A phenylalanine on a helix of the target, Tail protein, sits amid a patch of nonpolar side chains bordered by loops. A helical minibinder of 63 residues is modeled across this site. All structures here are computed rather than measured, so every effect on binding is a prediction.

Target sequence: MGQTTSALWRELLHKPGTEREYKFDVAGTEYGKDAEVSHSVESQLFEEFGIGNACCATLKLALYADNVPRAATIKRYLRLVNGSQATDWIPKGVFFTNRRSCDGDYWELEAYDAMRKADVVWEPYQSLTFPMTMPDAVNIFCQLMGVELDSRTVLNSSYTIDYPANNYTIRNELCFIAAAHGGNWIITDAGKLLLIPLLSMPSETNYLITEAGNAITFGGVRILV

Starting binder: SKLSPEEIIEKAIEIIREIFKERGVSEKIAEKLLKLFRKALERFGANPEIIKENFKVAEFFPR

The predicted pose of the binder on its target:
């Protein structure tokens, strides 16, 4: 189901009085507005106008909870509410805890999206054959990172990697591939790896870099994919 | 008589630098991008198709 294609979502997005409501799944336990104190998401995509980035988003979340495990996956969800109308929940990011602290039942969490998983040196295993295409290399990186490639990603299959890695991290390799394609990598709201071309946009969607740290579709305030 | 991969990369970088200057790209942004393009071309063996794409990208940067 597309996050931004629901008829009710589109109706409420522009309706006066509509409010945003968030909830979080922290290690399998759900926390809604009554438990959340605050949160923010910051993304490297919007730090400077550029290309060749493999952007990581950071979640900071403060909430009341009985316990938060040391290693937690945090899933963020958003819905729109206006009076008695409420949309379905849509995914707004998957994050992995980096730091946690508590004072009684008050917790402060810092978590990164899956791009953080690319911060490891890549060592090609013996069965790999070079040259390989960039799409094949990206598939390997997705396997190593434990992420899916977003199907909207366009990679030039005539581009090759002729030699094994020279002690580069997966993230370094992704940056080089993004540079070769004139774009930037992000982790989507659904937790998938996506190459965003800086200089081209889909006809029904436009990407706009915002201070909110998310890839935002262009066309007023509508959120598209 | 033939240029080494390193020489090809340096020539490409200088061409891209001139494109950025003509497009009015700030020196700070240009130097950051040039370092990235250089490392990517070093990684990919001075690939002529990637070089062509780099020129195309540089031409699209706004003044």
């Amino acid at each position: 189901m597309g996050q931004t294609t629901s008829a009710l979502w589109r109706e409420l997005l522009h309706k006066p009085g509509t409010e945003r409501e968030y909830k979080f799944d922290v290690a399998g336990t759900e926390y809604g507005k009554d438990a959340e104190v605050s949160h923010s998401v910051e993304s490297q995509l919007f730090e400077e106008f550029g290309i060749g980035n493999a952007c990581c988003a950071t979640l900071k979340l403060a909430l009341y909870a009985d316990n938060v495990p040391r290693a937690a996956t945090i899933k963020r969800y958003l819905r729109l509410v206006n009076g008695s109308q409420a949309t379905d929940w849509i995914p707004k990011g998957v994050f992995f805890t980096n730091r946690r602290s508590c004072d009684g039942d008050y917790w402060e969490l810092e978590a990164y999206d899956a791009m953080r998983k690319a911060d490891v040196v890549w060592e090609p295993y013996q069965s790999l054959t070079f040259p390989m295409t960039m799409p094949d290399a990206v598939n390997i990186f997705c396997q190593l990172m434990g992420v899916e490639l977003d199907s909207r990603t366009v990679l030039n299959s005539s581009y090759t990697i002729d030699y094994p890695a020279n002690n580069y991290t997966i993230r370094n390799e992704l940056c080089f591939i993004a540079a070769a394609h004139g774009g930037n990598w992000i982790i989507t709201d659904a937790g998938k790896l996506l190459l965003i071309p800086l200089l081209s946009m889909p006809s029904e969607t436009n990407y706009l870099i915002t201070e909110a740290g998310n890839a935002i579709t262009f066309g007023g305030v509508r959120i598209l994919v | 008589s033939k240029l080494s991969p390193e020489e090809i990369i340096e020539k490409a970088i200088e061409i891209i630098r001139e494109i950025f200057k003509e497009r009015g790209v700030s020196e700070k942004i240009a130097e950051k991008l040039l370092k990235l393009f250089r490392k990517a071309l070093e990684r990919f063996g001075a690939n002529p198709e990637i070089i062509k794409e780099n020129f195309k990208v540089a031409e699209f940067f706004p003044r």

That phenylalanine is F176, and the binder's second helix meets it with K39, A40, R43 and F44. The binder's third helix runs past target Y159, A180 and L199. This starting design serves as the current lead until a candidate outperforms it.

The first candidate makes two changes in helix 3, N54->F and F60->L. Binder N54 only grazes target A179, while F60 rests against target L199. The pair is predicted to be beneficial and becomes the current lead. The new F54 packs against A179, and L60 keeps the contact with L199. An aromatic ring plausibly covers this nonpolar spot better than an amide, although neither change is tested alone.

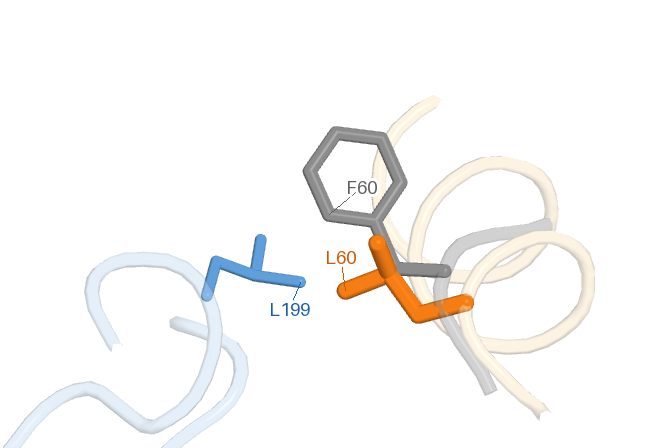
F60->L beside target L199, with the old side chain in gray, the new one in orange and the target in blue. In every panel, a dashed line is a polar contact in that particular model; only those that persist from model to model count as bonds in the text.

Next comes L36->T in helix 2, where the leucine touches target G52, F176 and A179. This candidate outperforms the current lead in silico and replaces it. T36 lies against target I51 instead. Binder K39 and A40 ease away from F176, and R43 stops packing against target E173 while keeping their salt bridge. The shorter, branched side chain may fit well beside I51, but the contacts do not clearly explain the gain.

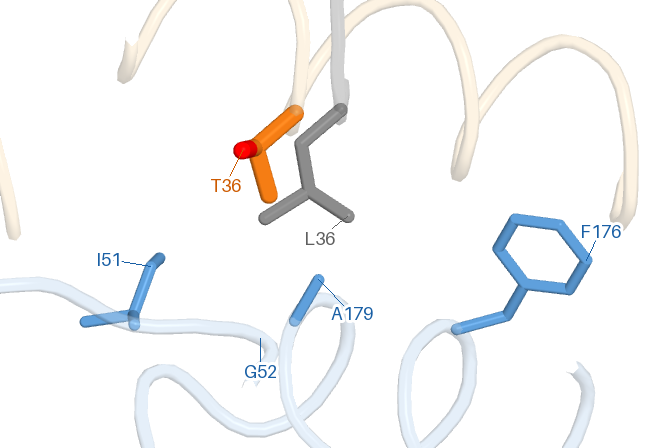
L36->T among target I51, G52, F176 and A179.

The third candidate combines I29->Q and F37->M in helix 2 with K56->R in helix 3. I29 has no lasting contact, F37 touches target I51, and K56 touches target L199. The predicted effect is beneficial, and all three changes pass into the current lead. Q29 and R56 form hydrogen bonds to the target backbone at F49 and L198, respectively. M37 stays on I51, and binder L60 now reaches L198. Either the polar bonds or the flexibility of methionine could account for the improvement.

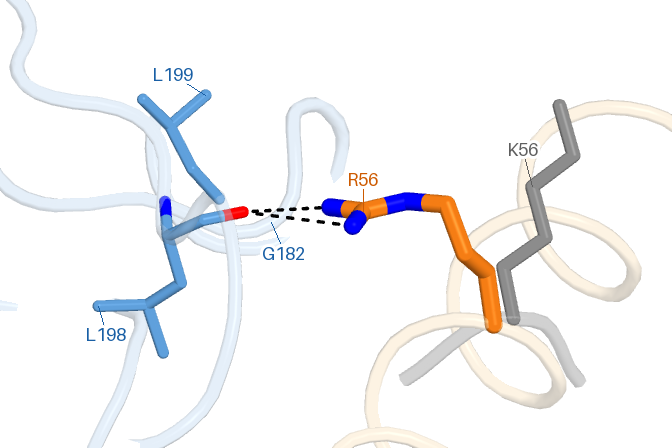
K56->R near target G182, L198 and L199.

In helix 1, F20->L replaces a residue that makes no persistent contact with the target. The change is predicted to be neutral and is not kept. L20 also stays clear of the interface, which probably explains the result. Elsewhere, binder L33 picks up target I51 and binder L60 loses target L198.

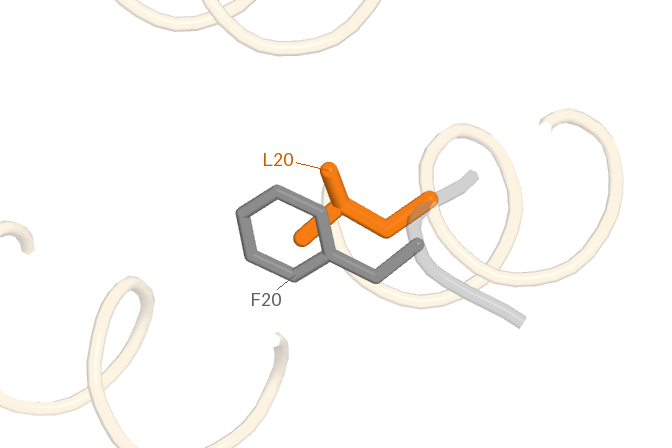
F20->L, with no target residue near enough to draw.

Another candidate joins A40->G and R43->N in helix 2 with F61->H in the terminal loop. A40 brushes target F176 and A179, and F61 leans on target F49. R43 hydrogen-bonds with target Y163, lies along Y168 and F176, and forms the salt bridge with E173. The combination underperforms severely in silico and is dropped. The binder adopts a different pose, in which G40, N43 and H61 merely skim target L199, M201 and K92, respectively. Losing the arginine's network is a likely cause, though glycine can also destabilize a helix and histidine is more polar than phenylalanine.

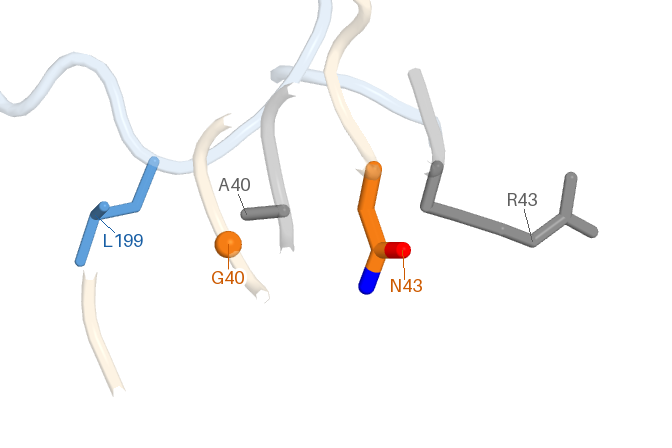
R43->N and A40->G with target L199, the earlier binder superimposed on the candidate's pose.

The sixth candidate carries T36->L, E49->K and L60->Y. In the current lead, T36 touches target I51, while on helix 3 E49 meets target Y159 and L60 meets target L198 and L199. The prediction is neutral, so the current lead stands. L36 regains its earlier partners, and binder A40 returns to target F176. K49 keeps Y159 and adds a hydrogen bond to target S158, while Y60 retains only L199. Threonine's earlier advantage may depend on its neighbors, or the other changes may offset its removal.

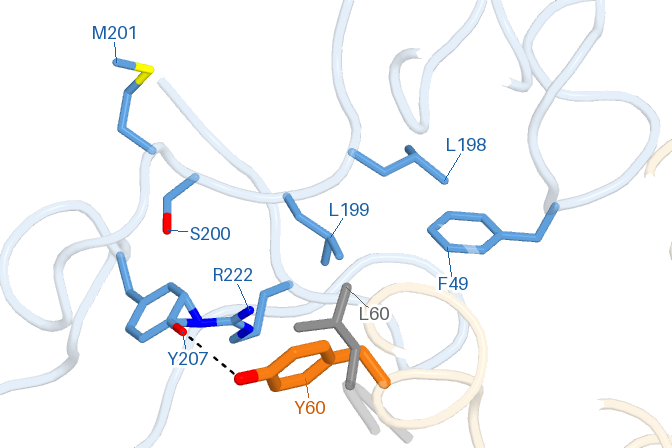
L60->Y with target F49, L198, L199, S200, M201, Y207 and R222.

K39->Q alters a helix 2 lysine that just reaches target F176. It proves neutral in silico and is set aside. Q39 packs more fully against the ring, but extra contact here apparently adds little.

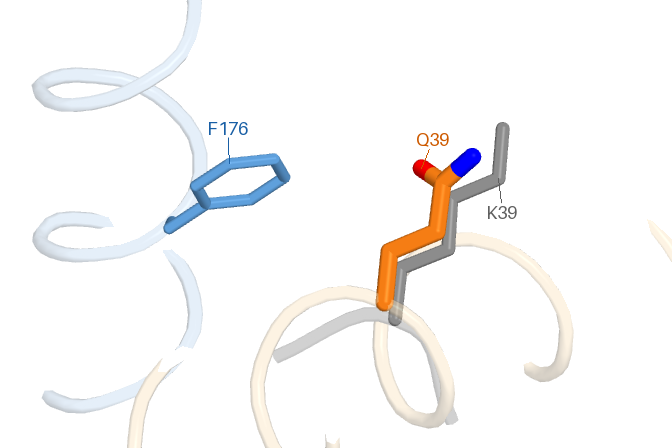
K39->Q beside target F176.

The eighth candidate pairs F44->M with F61->W. Binder F44 occupies a pocket formed by target M134, I161, F176, I177 and A180, and F61 contacts target F49. Together the changes are predicted to be strongly deleterious, and neither is kept. M44 misses I161 and A180, while W61 touches target F49 and G50. The pose shifts, creating some contacts but separating binder M37 from target I51 and breaking the bond from R43's backbone to target Y163. Methionine probably fills the pocket less completely than a ring, although the bulky tryptophan may contribute.

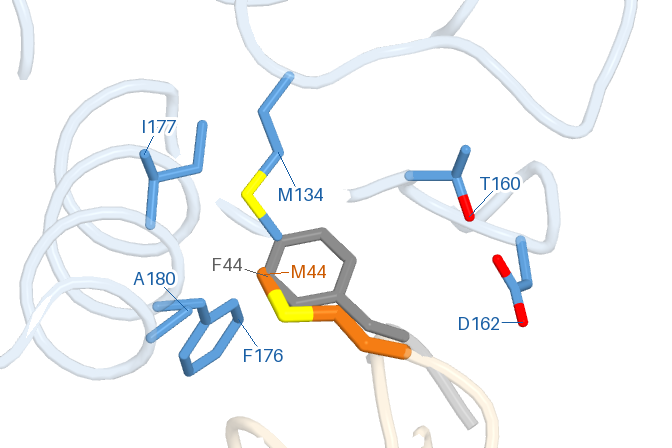
F44->M with target M134, T160, D162, F176, I177 and A180, the earlier binder superimposed on the candidate's pose.

I50->E changes a helix 3 residue lying against target Y159 and A180. This candidate underperforms the current lead by a wide margin in silico and is discarded. The binder can no longer be placed reliably, so the glutamate's contacts are unknown. A likely reason is the cost of stripping water from a carboxylate to set it against a largely nonpolar surface.

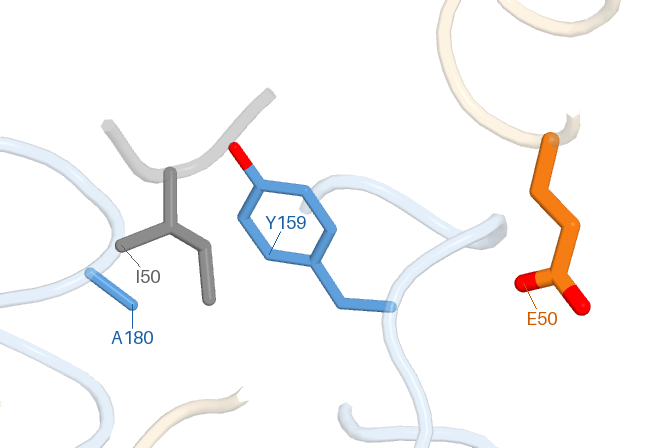
I50->E near target Y159 and A180, the candidate superimposed on the current lead's pose.

K39->M returns to the lysine at the edge of target F176. The predicted effect is neutral, and lysine stays. M39 settles against the ring as glutamine does, suggesting that this contact matters little whether the side chain is polar or nonpolar.

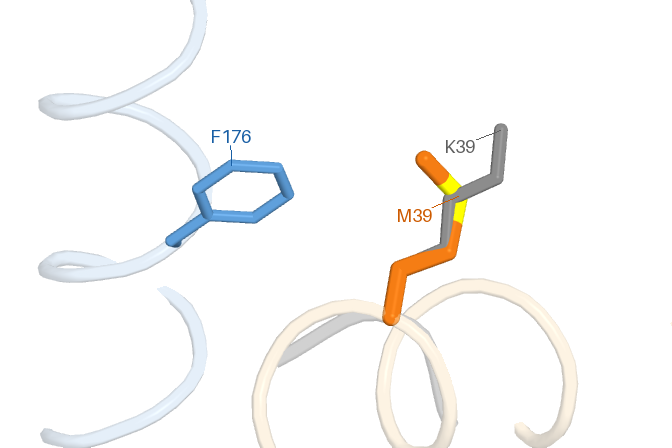
K39->M beside target F176.

The eleventh candidate brings together Q29->I, F44->A and E53->S. Q29 bonds to the backbone of target F49, F44 fills its pocket, and E53 on helix 3 rests against target H181 and G182. The set is predicted to be highly deleterious and is not adopted. All three new side chains make only glancing contacts, and the backbone of binder R43 trades its hydrogen bond with target Y163 for one with D162. An emptied pocket is a plausible cause, but this candidate cannot separate the three effects.

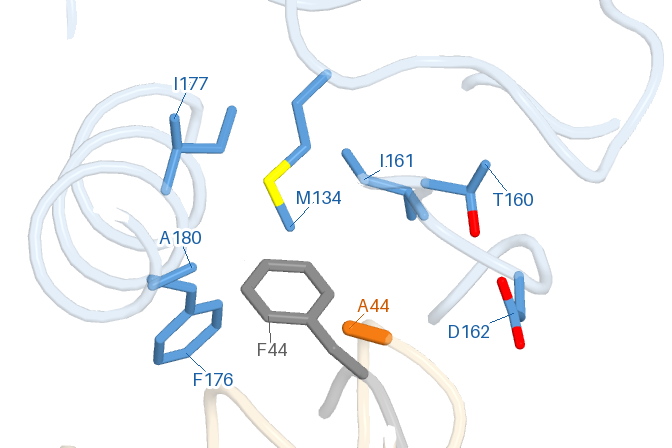
F44->A with target M134, T160, I161, D162, F176, I177 and A180.

R43->W and V57->M are tried together. The arginine engages target Y163, Y168, E173 and F176, and the helix 3 valine touches target I51. In silico the candidate underperforms greatly, leaving the current lead in place. No dependable pose emerges. Tryptophan cannot form the salt bridge, and a longer side chain at binder position 57 might crowd I51, so either change could be responsible.

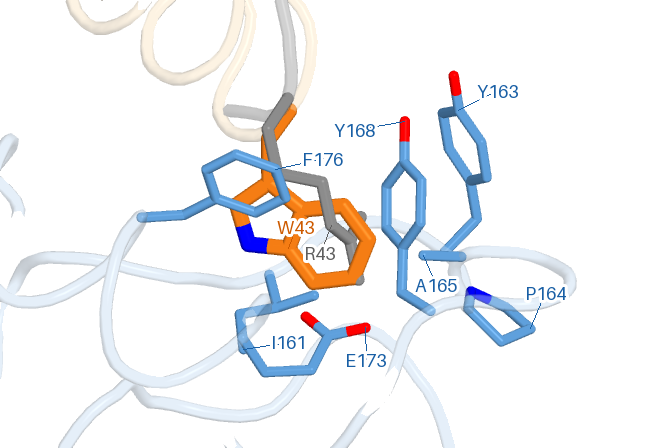
R43->W with target I161, Y163, P164, A165, Y168, E173 and F176.

F44->T changes only the binder residue in the pocket between target M134 and F176. It is predicted to be strongly deleterious, and phenylalanine is retained. T44 scarcely reaches target M134, T160 and D162, and the backbone of binder R43 again switches from target Y163 to D162. Here the effect belongs to position 44 alone. The results with methionine, alanine and threonine all fit a pocket that needs a large, flat, nonpolar occupant.

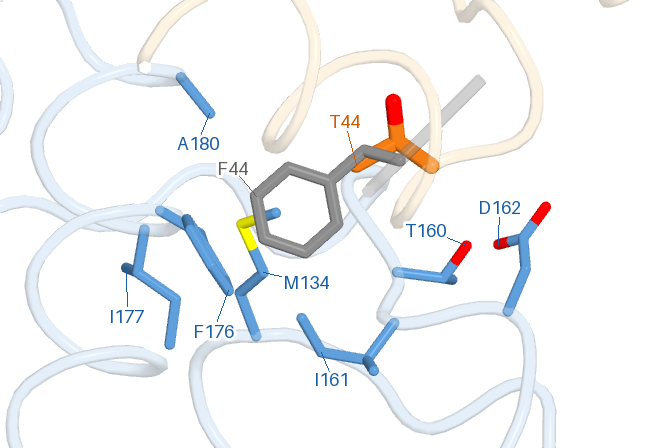
F44->T with target M134, T160, I161, D162, F176, I177 and A180.

R56->M replaces the helix 3 arginine that bonds to the backbone of target L198. The outcome is neutral in silico, and the current lead is unchanged. M56 finds no stable partner, while binder F61 gains contact with target G50. The arginine's hydrogen bond appears dispensable, perhaps because water serves that backbone equally well.

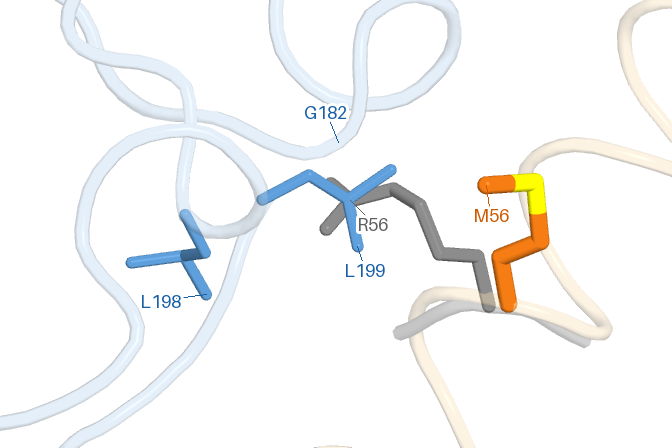
R56->M near target G182, L198 and L199.

The fifteenth candidate combines Q29->E, R56->K and L60->F. Q29 and R56 bond to the target backbone at F49 and L198, and L60 touches target L198 and L199. These changes are predicted to be neutral and are not carried forward. E29 has no lasting contact, K56 only grazes L199, and F60 covers both leucines. This tolerance points indirectly to binder F54 and M37 as sources of the earlier gains, though no candidate isolates either.

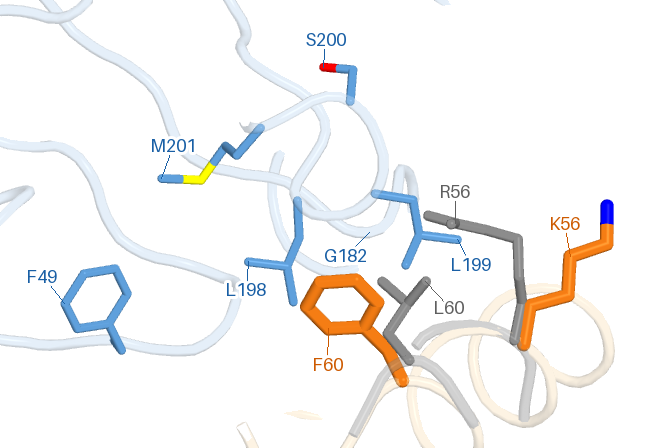
L60->F and R56->K with target F49, G182, L198, L199, S200 and M201.

The best design overall is therefore the third candidate, which carries I29->Q, L36->T, F37->M, N54->F, K56->R and F60->L. It far outperforms the starting binder in silico, and its interface is modeled with confidence.

Final binder: SKLSPEEIIEKAIEIIREIFKERGVSEKQAEKLLKTMRKALERFGANPEIIKEFFRVAELFPR

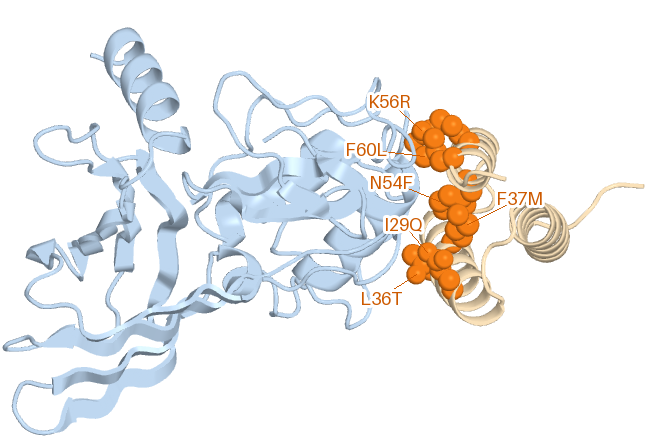
The final complex, with the target in pale blue, the binder in pale orange and the side chains that differ from the start as orange spheres.

Against this target, the predictions most clearly favor phenylalanine at binder position 44, filling the pocket beside target F176, and a nonpolar residue such as isoleucine at position 50, against target Y159 and A180. They also support arginine at position 43, which combines packing, hydrogen bonds and a salt bridge to target E173, although it is only ever replaced alongside other residues. Around target I51, the favored arrangement is binder T36, M37, F54 and V57, with F61 on target F49 nearby. Of these, only T36 shows a predicted benefit by itself.

Binder positions 20, 39 and 56 tolerate the substitutions tried, as do 29, 49 and 60 within combinations, and an added contact there need not improve predicted binding. The predictions argue against shrinking the side chain at 44, placing a negative charge at 50 and, less certainly, giving up the arginine at 43.